The target is a TIGR03792 family protein from Actinomycetota, possibly a single domain of it. Its site is a mostly helical surface where small alanines lie among charged side chains.

Target sequence: MVIEFLTFEVDPAERDEWLAEEERHWSRYLESRPGFAGKEMWVDDDDPGRVHAIIRWESQQAWDDVPRADVAAVDEAMGEWCREAAMRAFRVIRDC

The binder is an antibody Fv with a heavy chain (HC) and a light chain (LC).

Starting sequences: VH: QITLKESGPTLVKPTQTLTLTCTVSGFSLTESNIHWIRQPPGKALEWLGVIYYRGKTYYNAAFMSRLTITKDNSKNQVVLTMNNMDPVDTATYYCARLFDPVVGEDYWGQGTLVTVSS VL: DIQMTQSPSSLSASVGDRVTITCKASQDVKRVVAWYQQKPGKAPKLLIYDASNRFTGVPDRFSGSGYGTDFTFTISSLQPEDIATYFCQQQYAVAYTFGQGTKLEIK

Structure prediction before any mutation:
């Protein structure tokens, strides 16, 4: 299990609309990917404009296999709602 | 039933502008990306470009200076325009809805042969 | 743009033979390679996507494998109706480039 950990900084006034667009495009796309194992969206209580996406991949290969062309197409679908994210990767070493 | 059909002139003269129309049925252009591919007689397929359902386009670098793809969602039409045609551009032109992992479908038009000669 | 180099360019085989066609990408395309069958005068038909997945309705004799830059397409037991030209295509990055094709004939 590999975790793709994304951090977004969004306008708090637009956050709920951004979350709806992100689910409509990114979550729907990711659900089609082999080895996608789930996704959570976390809101930071200390910073209402900070949102985290926690994406679970069955393997590093499943994540690496996501085509750059598909990323570009989903970014196009997001349009003006596209936001940059800081990314970190983690490997799950224990799962209860 | 999902269909795509290419239409336009079958003969153009060198330097003229080619305009081909892809008419789609059985699905919406507001939810599909449409590609143009060509094949010179007896040769390989060449990917020309794509128009995404929100209207953004990407073109093959070899053609981007003279290639334009547009669409009209209400008419179910995607239009390929290629300027400054040359005899080497003689090919069968296809529009296609290439494999999309969300939908899991792949459809091609039957193709239209365009001959470029004096 | 990512180049796809397909080999051989043509091939003759007998009914029942195992046929292998290869495709090499100029860059890492992961597993994002499709294989098409094209019969004379017809549009291509998708056989394999993501290197190894058979598209809906494709017979089990068609298979694919590979990752990164080296890809293989196999017909396990050649049938008369398999006379066609076969193309690989990378779908990892735009532009979606094709191999030059392999013309398959029956001896």
């Amino acid at each position: 299990m590999v975790i793709e950990f994304l951090t977004f900084e969004v306008d708090p006034a637009e956050r709920d609309e951004w979350l709806a667009e992100e689910e409509r495009h990114w979550s729907r796309y990711l659900e089609s990917r082999p080895g996608f194992a789930g996704k959570e969206m976390w809101v930071d209580d200390d910073d209402p404009g900070r949102v985290h996406a926690i994406i679970r991949w069955e393997s590093q290969q499943a994540w690496d296999d996501v085509p750059r062309a598909d990323v570009a197409a989903v970014d196009e679908a997001m349009g003006e709602w596209c936001r940059e994210a800081a990314m970190r990767a983690f490997r799950v070493i224990r799962d209860c | 039933q999902i269909t795509l059909k290419e239409s336009g002139p079958t003969l153009v003269k060198p330097t003229q502008t080619l305009t081909l129309t892809c008419t789609v049925s059985g699905f919406s252009l507001t939810e599909s990306n449409i590609h143009w591919i060509r094949q010179p007689p007896g040769k390989a397929l060449e990917w020309l470009g794509v128009i995404y359902y929100r209207g953004k386009t990407y073109y093959n670098a070899a053609f981007m200076s003279r290639l334009t793809i547009t669409k009209d969602n209400s008419k179910n039409q995607v239009v390929l325009t290629m300027n400054n045609m040359d005899p080497v551009d003689t090919a069968t032109y296809y529009c296609a809805r290439l494999f999309d992992p969300v939908v899991g479908e792949d459809y091609w038009g039957q193709g239209t042969l365009v001959t470029v000669s004096s | 743009d990512i180049q796809m180099t397909q080999s051989p360019s043509s091939l003759s085989a007998s009914v029942g033979d195992r046929v292998t066609i290869t495709c090499k990408a100029s860059q890492d395309v992961k597993r994002v390679v499709a294989w098409y069958q094209q019969k004379p005068g017809k549009a291509p038909k998708l056989l394999i996507y993501d290197a190894s997945n058979r598209f809906t309705g494709v017979p089990d004799r068609f298979s694919g494998s590979g990752y990164g830059t080296d890809f293989t397409f196999t017909i396990s037991s050649l049938q008369p109706e398999d006379i066609a030209t076969y193309f690989c295509q990378q779908q990892y990055a735009v532009a979606y480039t094709f191999g030059q094709g392999t013309k398959l004939e029956i001896k």

All structures and binding effects described here are computed, and none has been measured. Numbering runs sequentially along each chain, and residues without an HC or LC prefix belong to the target.

At the start, CDR-H2 lies against A73, E76 and A77, while CDR-H3 meets R28 and Y29. The light chain covers much of the stretch from Q61 to A69 and also reaches R33. Each mutant is compared with the parent sequence, meaning the best design so far.

Where does HC R54S/LC Y92W stand relative to the parent sequence? Level with it in predicted binding. In CDR-H2, the arginine rests against E76 and A77 and hydrogen-bonds to the A77 backbone, whereas serine keeps only the packing with A77. In CDR-L3, tryptophan retains the tyrosine's contacts and spreads onto D65 and V66, while framework residue LC Y67 gains a hydrogen bond to Q61. Losses and gains may cancel, or both may be small. Neither edit is kept.

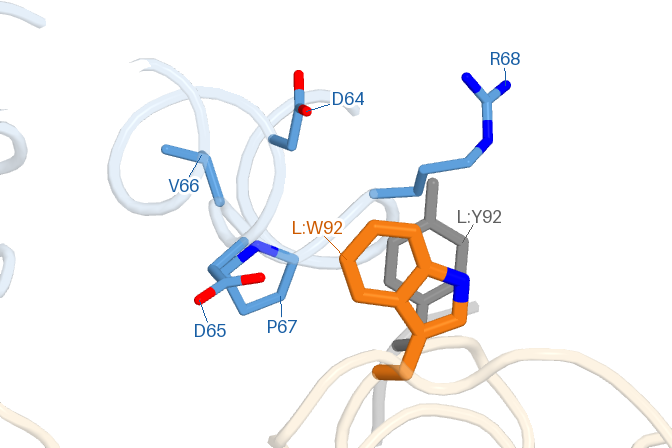
LC Y92W beside target residues D64 to R68, with the old side chain gray, the new one orange and the target's residues blue. The close-ups each come from a single predicted structure, whose polar contacts are dashed; the discussion ignores those that don't recur across predictions.

Would HC R54Y/LC A93D strengthen the binder's grip? No, it is predicted to weaken it. The mutant gives up the arginine that bonds to A77 and puts a charge in CDR-L3, where alanine only grazes A69. It cannot be placed reliably on the target, so contacts cannot show which edit is responsible. The parent sequence stays.

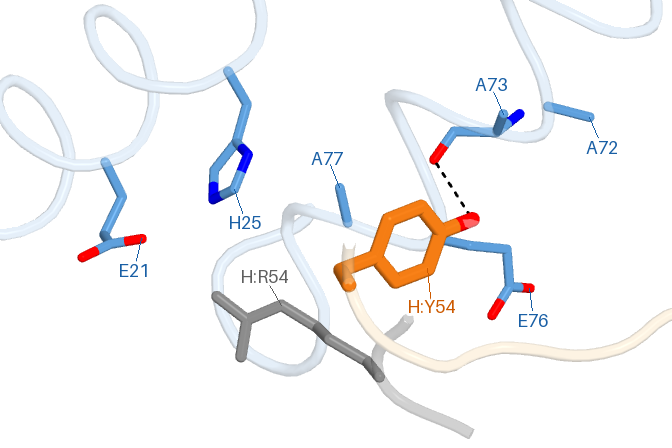
HC R54Y with target residues including H25, A73, E76 and A77.

How does HC Y53I look for binding? Very promising: predicted binding improves greatly. The tyrosine in CDR-H2 leans on A77. With isoleucine there, the residue's backbone hydrogen-bonds to E76, as do the backbones of HC R54, HC G55 and HC K56. A loop's backbone NH groups can cradle a carboxylate, so the smaller, branched side chain probably helps by letting this loop settle around E76. The edit is carried forward.

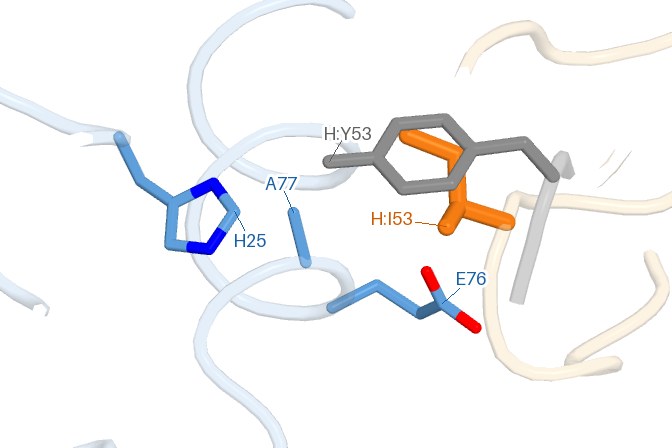
HC Y53I with target residues H25, E76 and A77.

Does HC V102Y reduce affinity? No, computed affinity stays about as it is. In CDR-H3, valine sits against R28 and Y29. Tyrosine keeps the R28 contact and adds a hydrogen bond to it, but trades Y29 for S32. The exchange appears even, and valine remains.

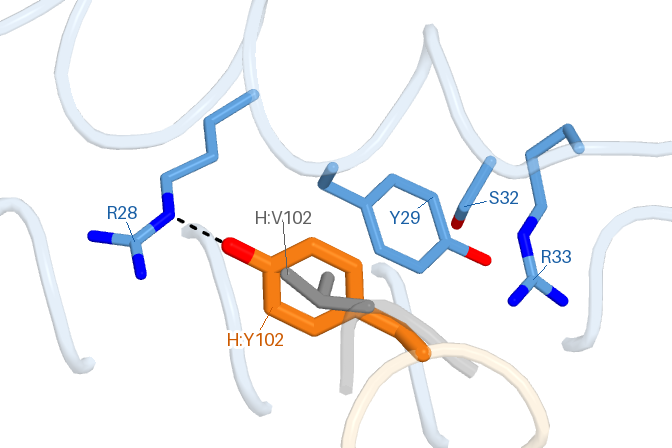
HC V102Y with target residues R28, Y29, S32 and R33.

Does HC Y52E/LC R31F undermine what the parent sequence does well? Yes, severely, according to the prediction. In the parent sequence, the HC Y52 ring covers A72, A73 and E76, and LC R31 in CDR-L1 forms a salt bridge with D65. Glutamate could repel E76, and phenylalanine cannot pair with a charge. Either might explain the drop, but the mutant has no dependable modelled arrangement to inspect. Both edits are dropped.

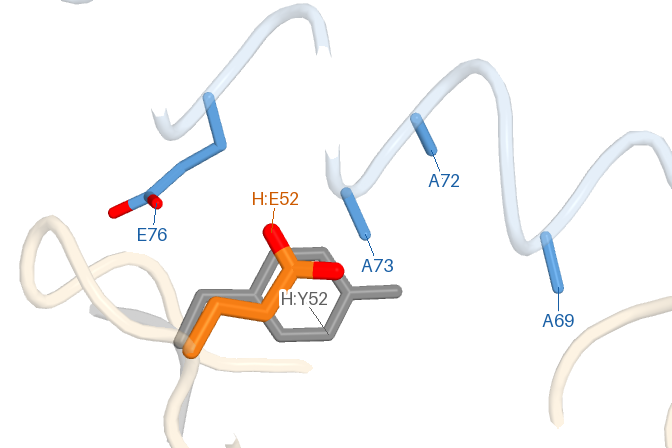
HC Y52E, laid onto the parent sequence's pose, with target residues A69, A72, A73 and E76.

Where does LC V32S/A93D stand against the parent sequence? Ahead of it in predicted binding. In CDR-L1, valine presses against P67, while serine only brushes D65 and P67. In CDR-L3, alanine skims A69, and aspartate skims both R68 and A69. Such faint contacts do not explain the gain, although aspartate may benefit from the positive charge of R68. Neither edit can be credited alone, and both are carried forward.

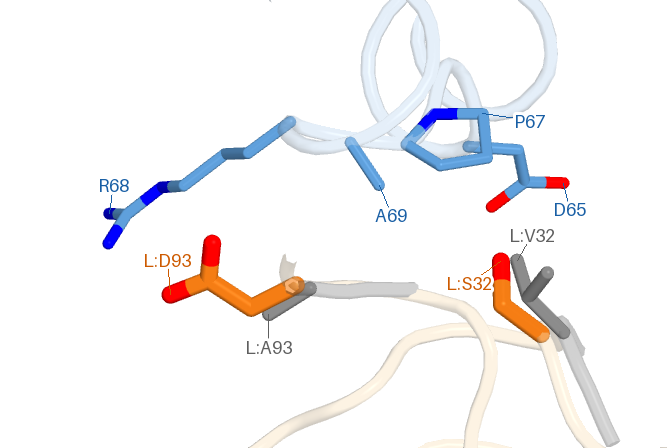
LC V32S/A93D with target residues D65, P67, R68 and A69.

Would HC P101A tighten the grip on the target? No, modelled binding stays roughly where it was. This CDR-H3 proline lies just within reach of Y29, S32 and D70, and alanine grazes only S32. There seems to be little here to lose. Proline stays.

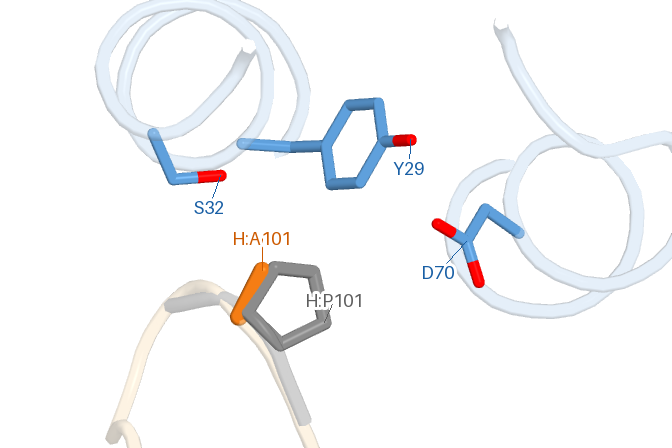
HC P101A with target residues Y29, S32 and D70.

How does HC V102I look for binding? Unremarkable, with predicted binding essentially unchanged. Isoleucine rests against R28 and Y29 just as valine does, and its extra carbon finds no new partner. The edit is not kept.

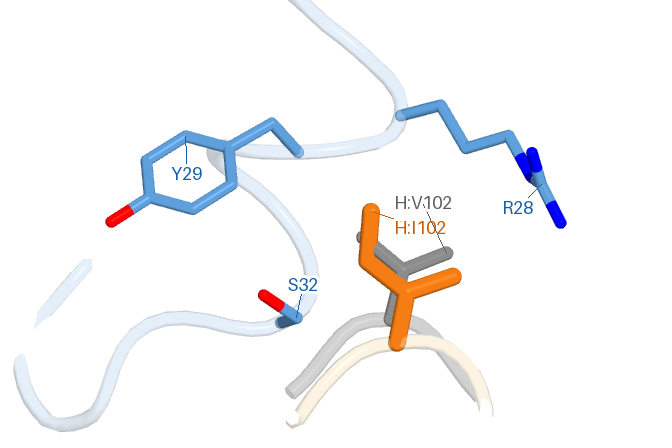
HC V102I with target residues R28, Y29 and S32.

Does LC D93E lower the binder's affinity? No, it is expected to leave it much the same. The longer glutamate turns a glancing approach to R68 into a salt bridge, while HC Y52 loses touch with A72. That loss may offset the bridge, and exposed salt bridges often yield little anyway, because water already stabilizes both charges. Aspartate remains.

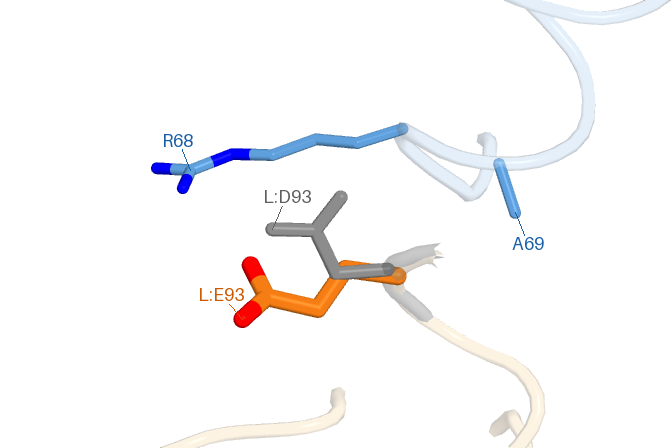
LC D93E with target residues R68 and A69.

Does LC K30Y undermine the parent sequence's hold? No, it keeps pace in the prediction. The CDR-L1 lysine lies along D64 and D65, whereas tyrosine meets only D64. Despite these acidic neighbours, the lysine forms no salt bridge, which may be why its charge is dispensable. The parent sequence is unchanged.

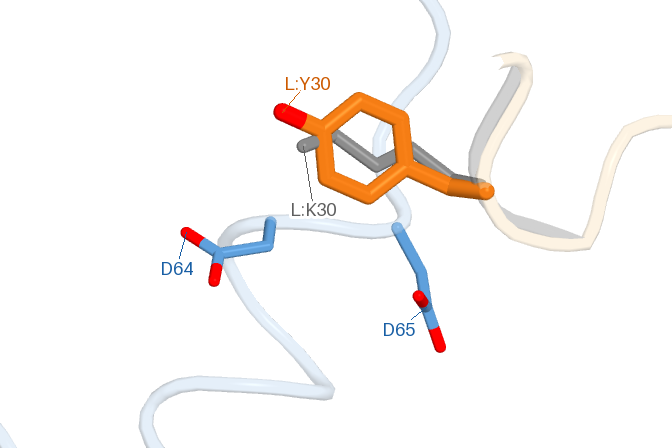
LC K30Y with target residues D64 and D65.

Where does HC R54Y/LC Y96V rank beside the parent sequence? Behind it in predicted binding. The new tyrosine keeps the arginine's packing with E76, A77 and G79 and its backbone bond to E76, but not the hydrogen bond to A77. HC G55 and HC K56 also lose their backbone bonds to E76. In CDR-L3, LC Y96 reaches A69, while the shorter valine makes no lasting contact. A bulky ring may unsettle CDR-H2, though either edit could contribute. Neither is kept.

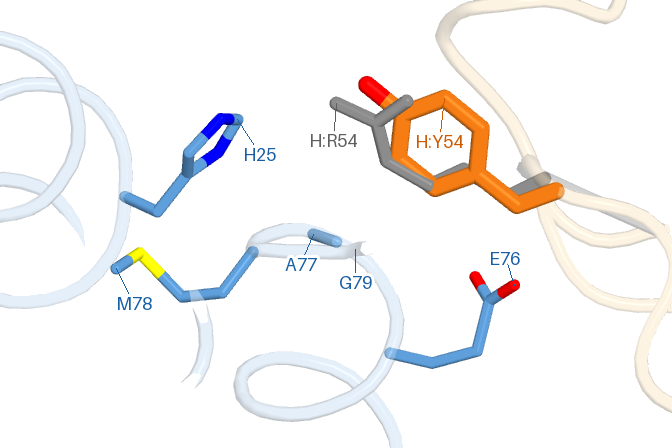
HC R54Y with target residues H25 and E76 to G79.

Would HC R54S/LC Y96P strengthen the grip? No, computed binding stays about where it was. Serine touches and hydrogen-bonds to E76 but gives up A77 and G79, and proline loses the tyrosine's contact with A69. The backbone bonds from HC positions 53 to 55 to E76 disappear, as does the contact between HC Y52 and A72. The contacts do not explain why this costs so little, a warning against treating each bond as essential. The parent sequence stays.

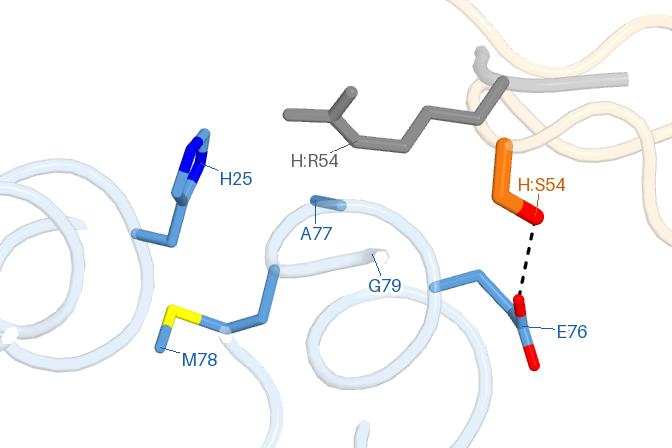
HC R54S with target residues H25 and E76 to G79.

How does HC Y52R/LC Y96V look for binding? Very poor: predicted binding deteriorates sharply. Arginine forms a salt bridge with E76 and still meets A73, but no longer covers A72. HC I53 and HC R54 lose their backbone bonds to E76, HC R54 also loses its packing there, and valine again falls short of A69. The new charge pair may be a poor substitute for a flat ring on the helix, although the edits cannot be separated here. Both are dropped.

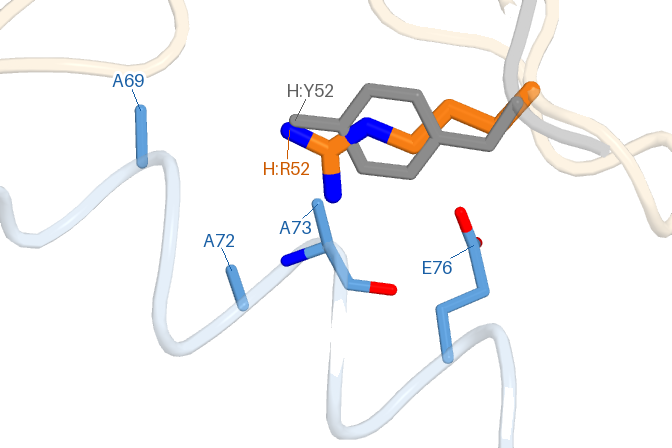
HC Y52R with target residues A69, A72, A73 and E76.

Does LC D50Q reduce affinity for the target? No, predicted affinity holds about steady. This CDR-L2 aspartate forms a salt bridge with R33 in the starting design but hardly reaches it in the parent sequence, so its charge probably matters little by now. Glutamine is similarly marginal, and HC P101 settles against Y29. Aspartate is retained.

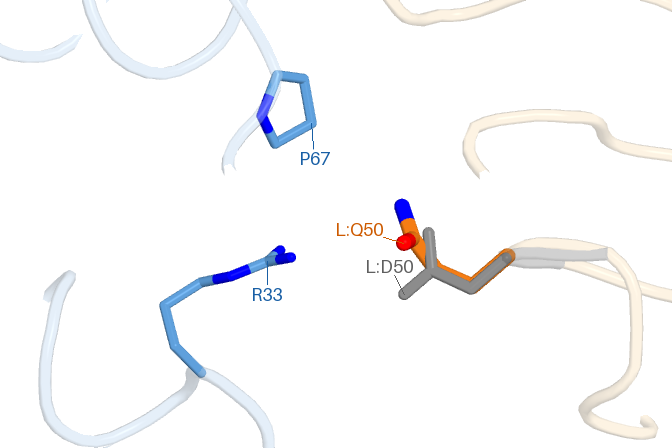
LC D50Q with target residues R33 and P67.

Does LC Y92W on its own undermine the parent sequence? No, it is predicted to keep pace. Both rings lie against P67 and R68, and both residues bond backbone to backbone with R68 and A69. Tryptophan adds D65 and V66, and HC P101 meets Y29, without evident benefit. Tyrosine seems to supply what is needed, and it stays.

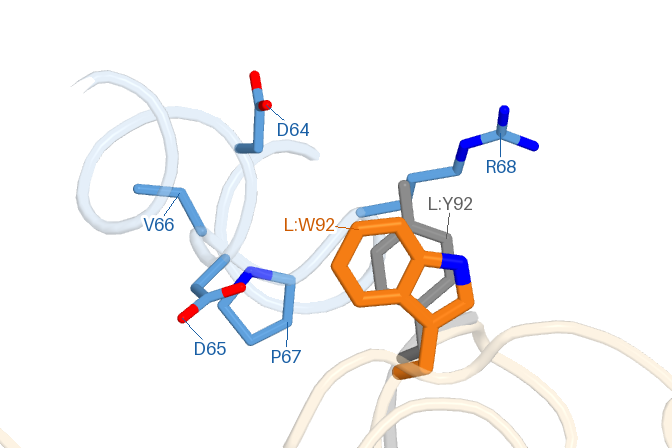
LC Y92W with target residues D64 to R68.

Where does HC G55E stand relative to the parent sequence? Level with it in modelled binding. Glutamate preserves the glycine's hydrogen bond to E76, and HC P101 gains contact with Y29. The bond comes from the backbone, which may be why even an acidic side chain is tolerated. Glycine remains.

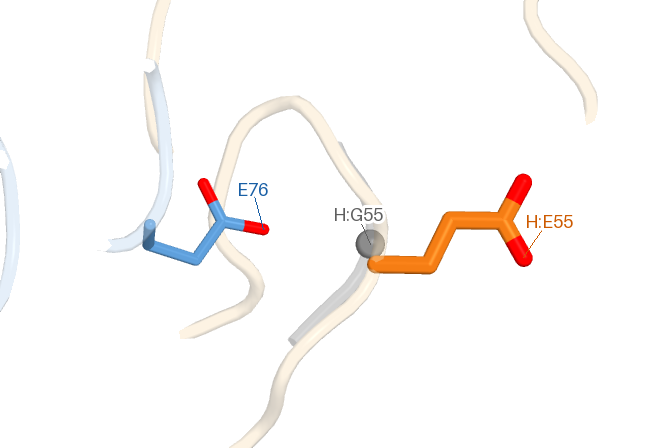
HC G55E with target residue E76.

Would HC P101T give a firmer grip? No, binding is expected to stay roughly the same. Threonine rests against S32 and hydrogen-bonds to it, where proline makes only passing contacts. A hydroxyl that swaps water for a protein partner often gains little, which may apply here. The edit is not kept.

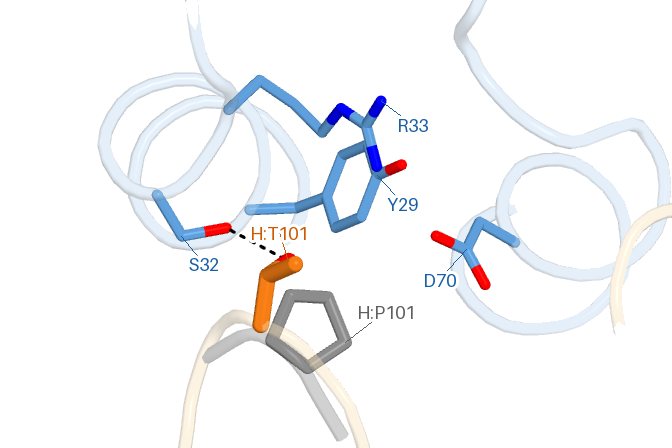
HC P101T with target residues Y29, S32, R33 and D70.

The best design overall carries HC Y53I and LC V32S/A93D. It is predicted to bind far better than the start, and its interface is modelled with confidence.

Final sequences: VH: QITLKESGPTLVKPTQTLTLTCTVSGFSLTESNIHWIRQPPGKALEWLGVIYIRGKTYYNAAFMSRLTITKDNSKNQVVLTMNNMDPVDTATYYCARLFDPVVGEDYWGQGTLVTVSS VL: DIQMTQSPSSLSASVGDRVTITCKASQDVKRSVAWYQQKPGKAPKLLIYDASNRFTGVPDRFSGSGYGTDFTFTISSLQPEDIATYFCQQQYDVAYTFGQGTKLEIK

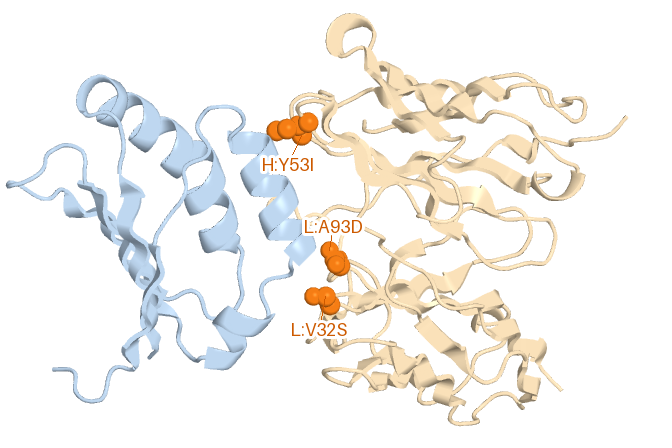
The final complex, with the target pale blue, the binder pale orange and the side chains that differ from the start as orange spheres.

What, then, does this target want from a binder? The predictions favor a CDR-H2 loop that offers its backbone to E76, with isoleucine in preference to tyrosine at HC 53. They favor keeping HC Y52 over A72 and A73, since mutants with either charge there fare far worse. HC 54 accepts arginine or serine, while both mutants with tyrosine there fall behind. These lessons at HC 52 and HC 54 rest on paired edits and are less certain.

On the light chain, the modelled interface relies on LC R31 and LC Y67 at D65, and on an aromatic residue at LC 92 against P67 and R68. Serine at LC 32 is favored together with an acidic residue at LC 93. LC Y96 covers A69, and valine there appears only in weaker-ranked mutants, though a mutant with proline holds level. HC 55, HC 101, HC 102, LC 30 and LC 50 tolerate the edits tried without gaining from them. Above all, the predictions argue against trading the fit around E76 for a bigger ring or an extra salt bridge.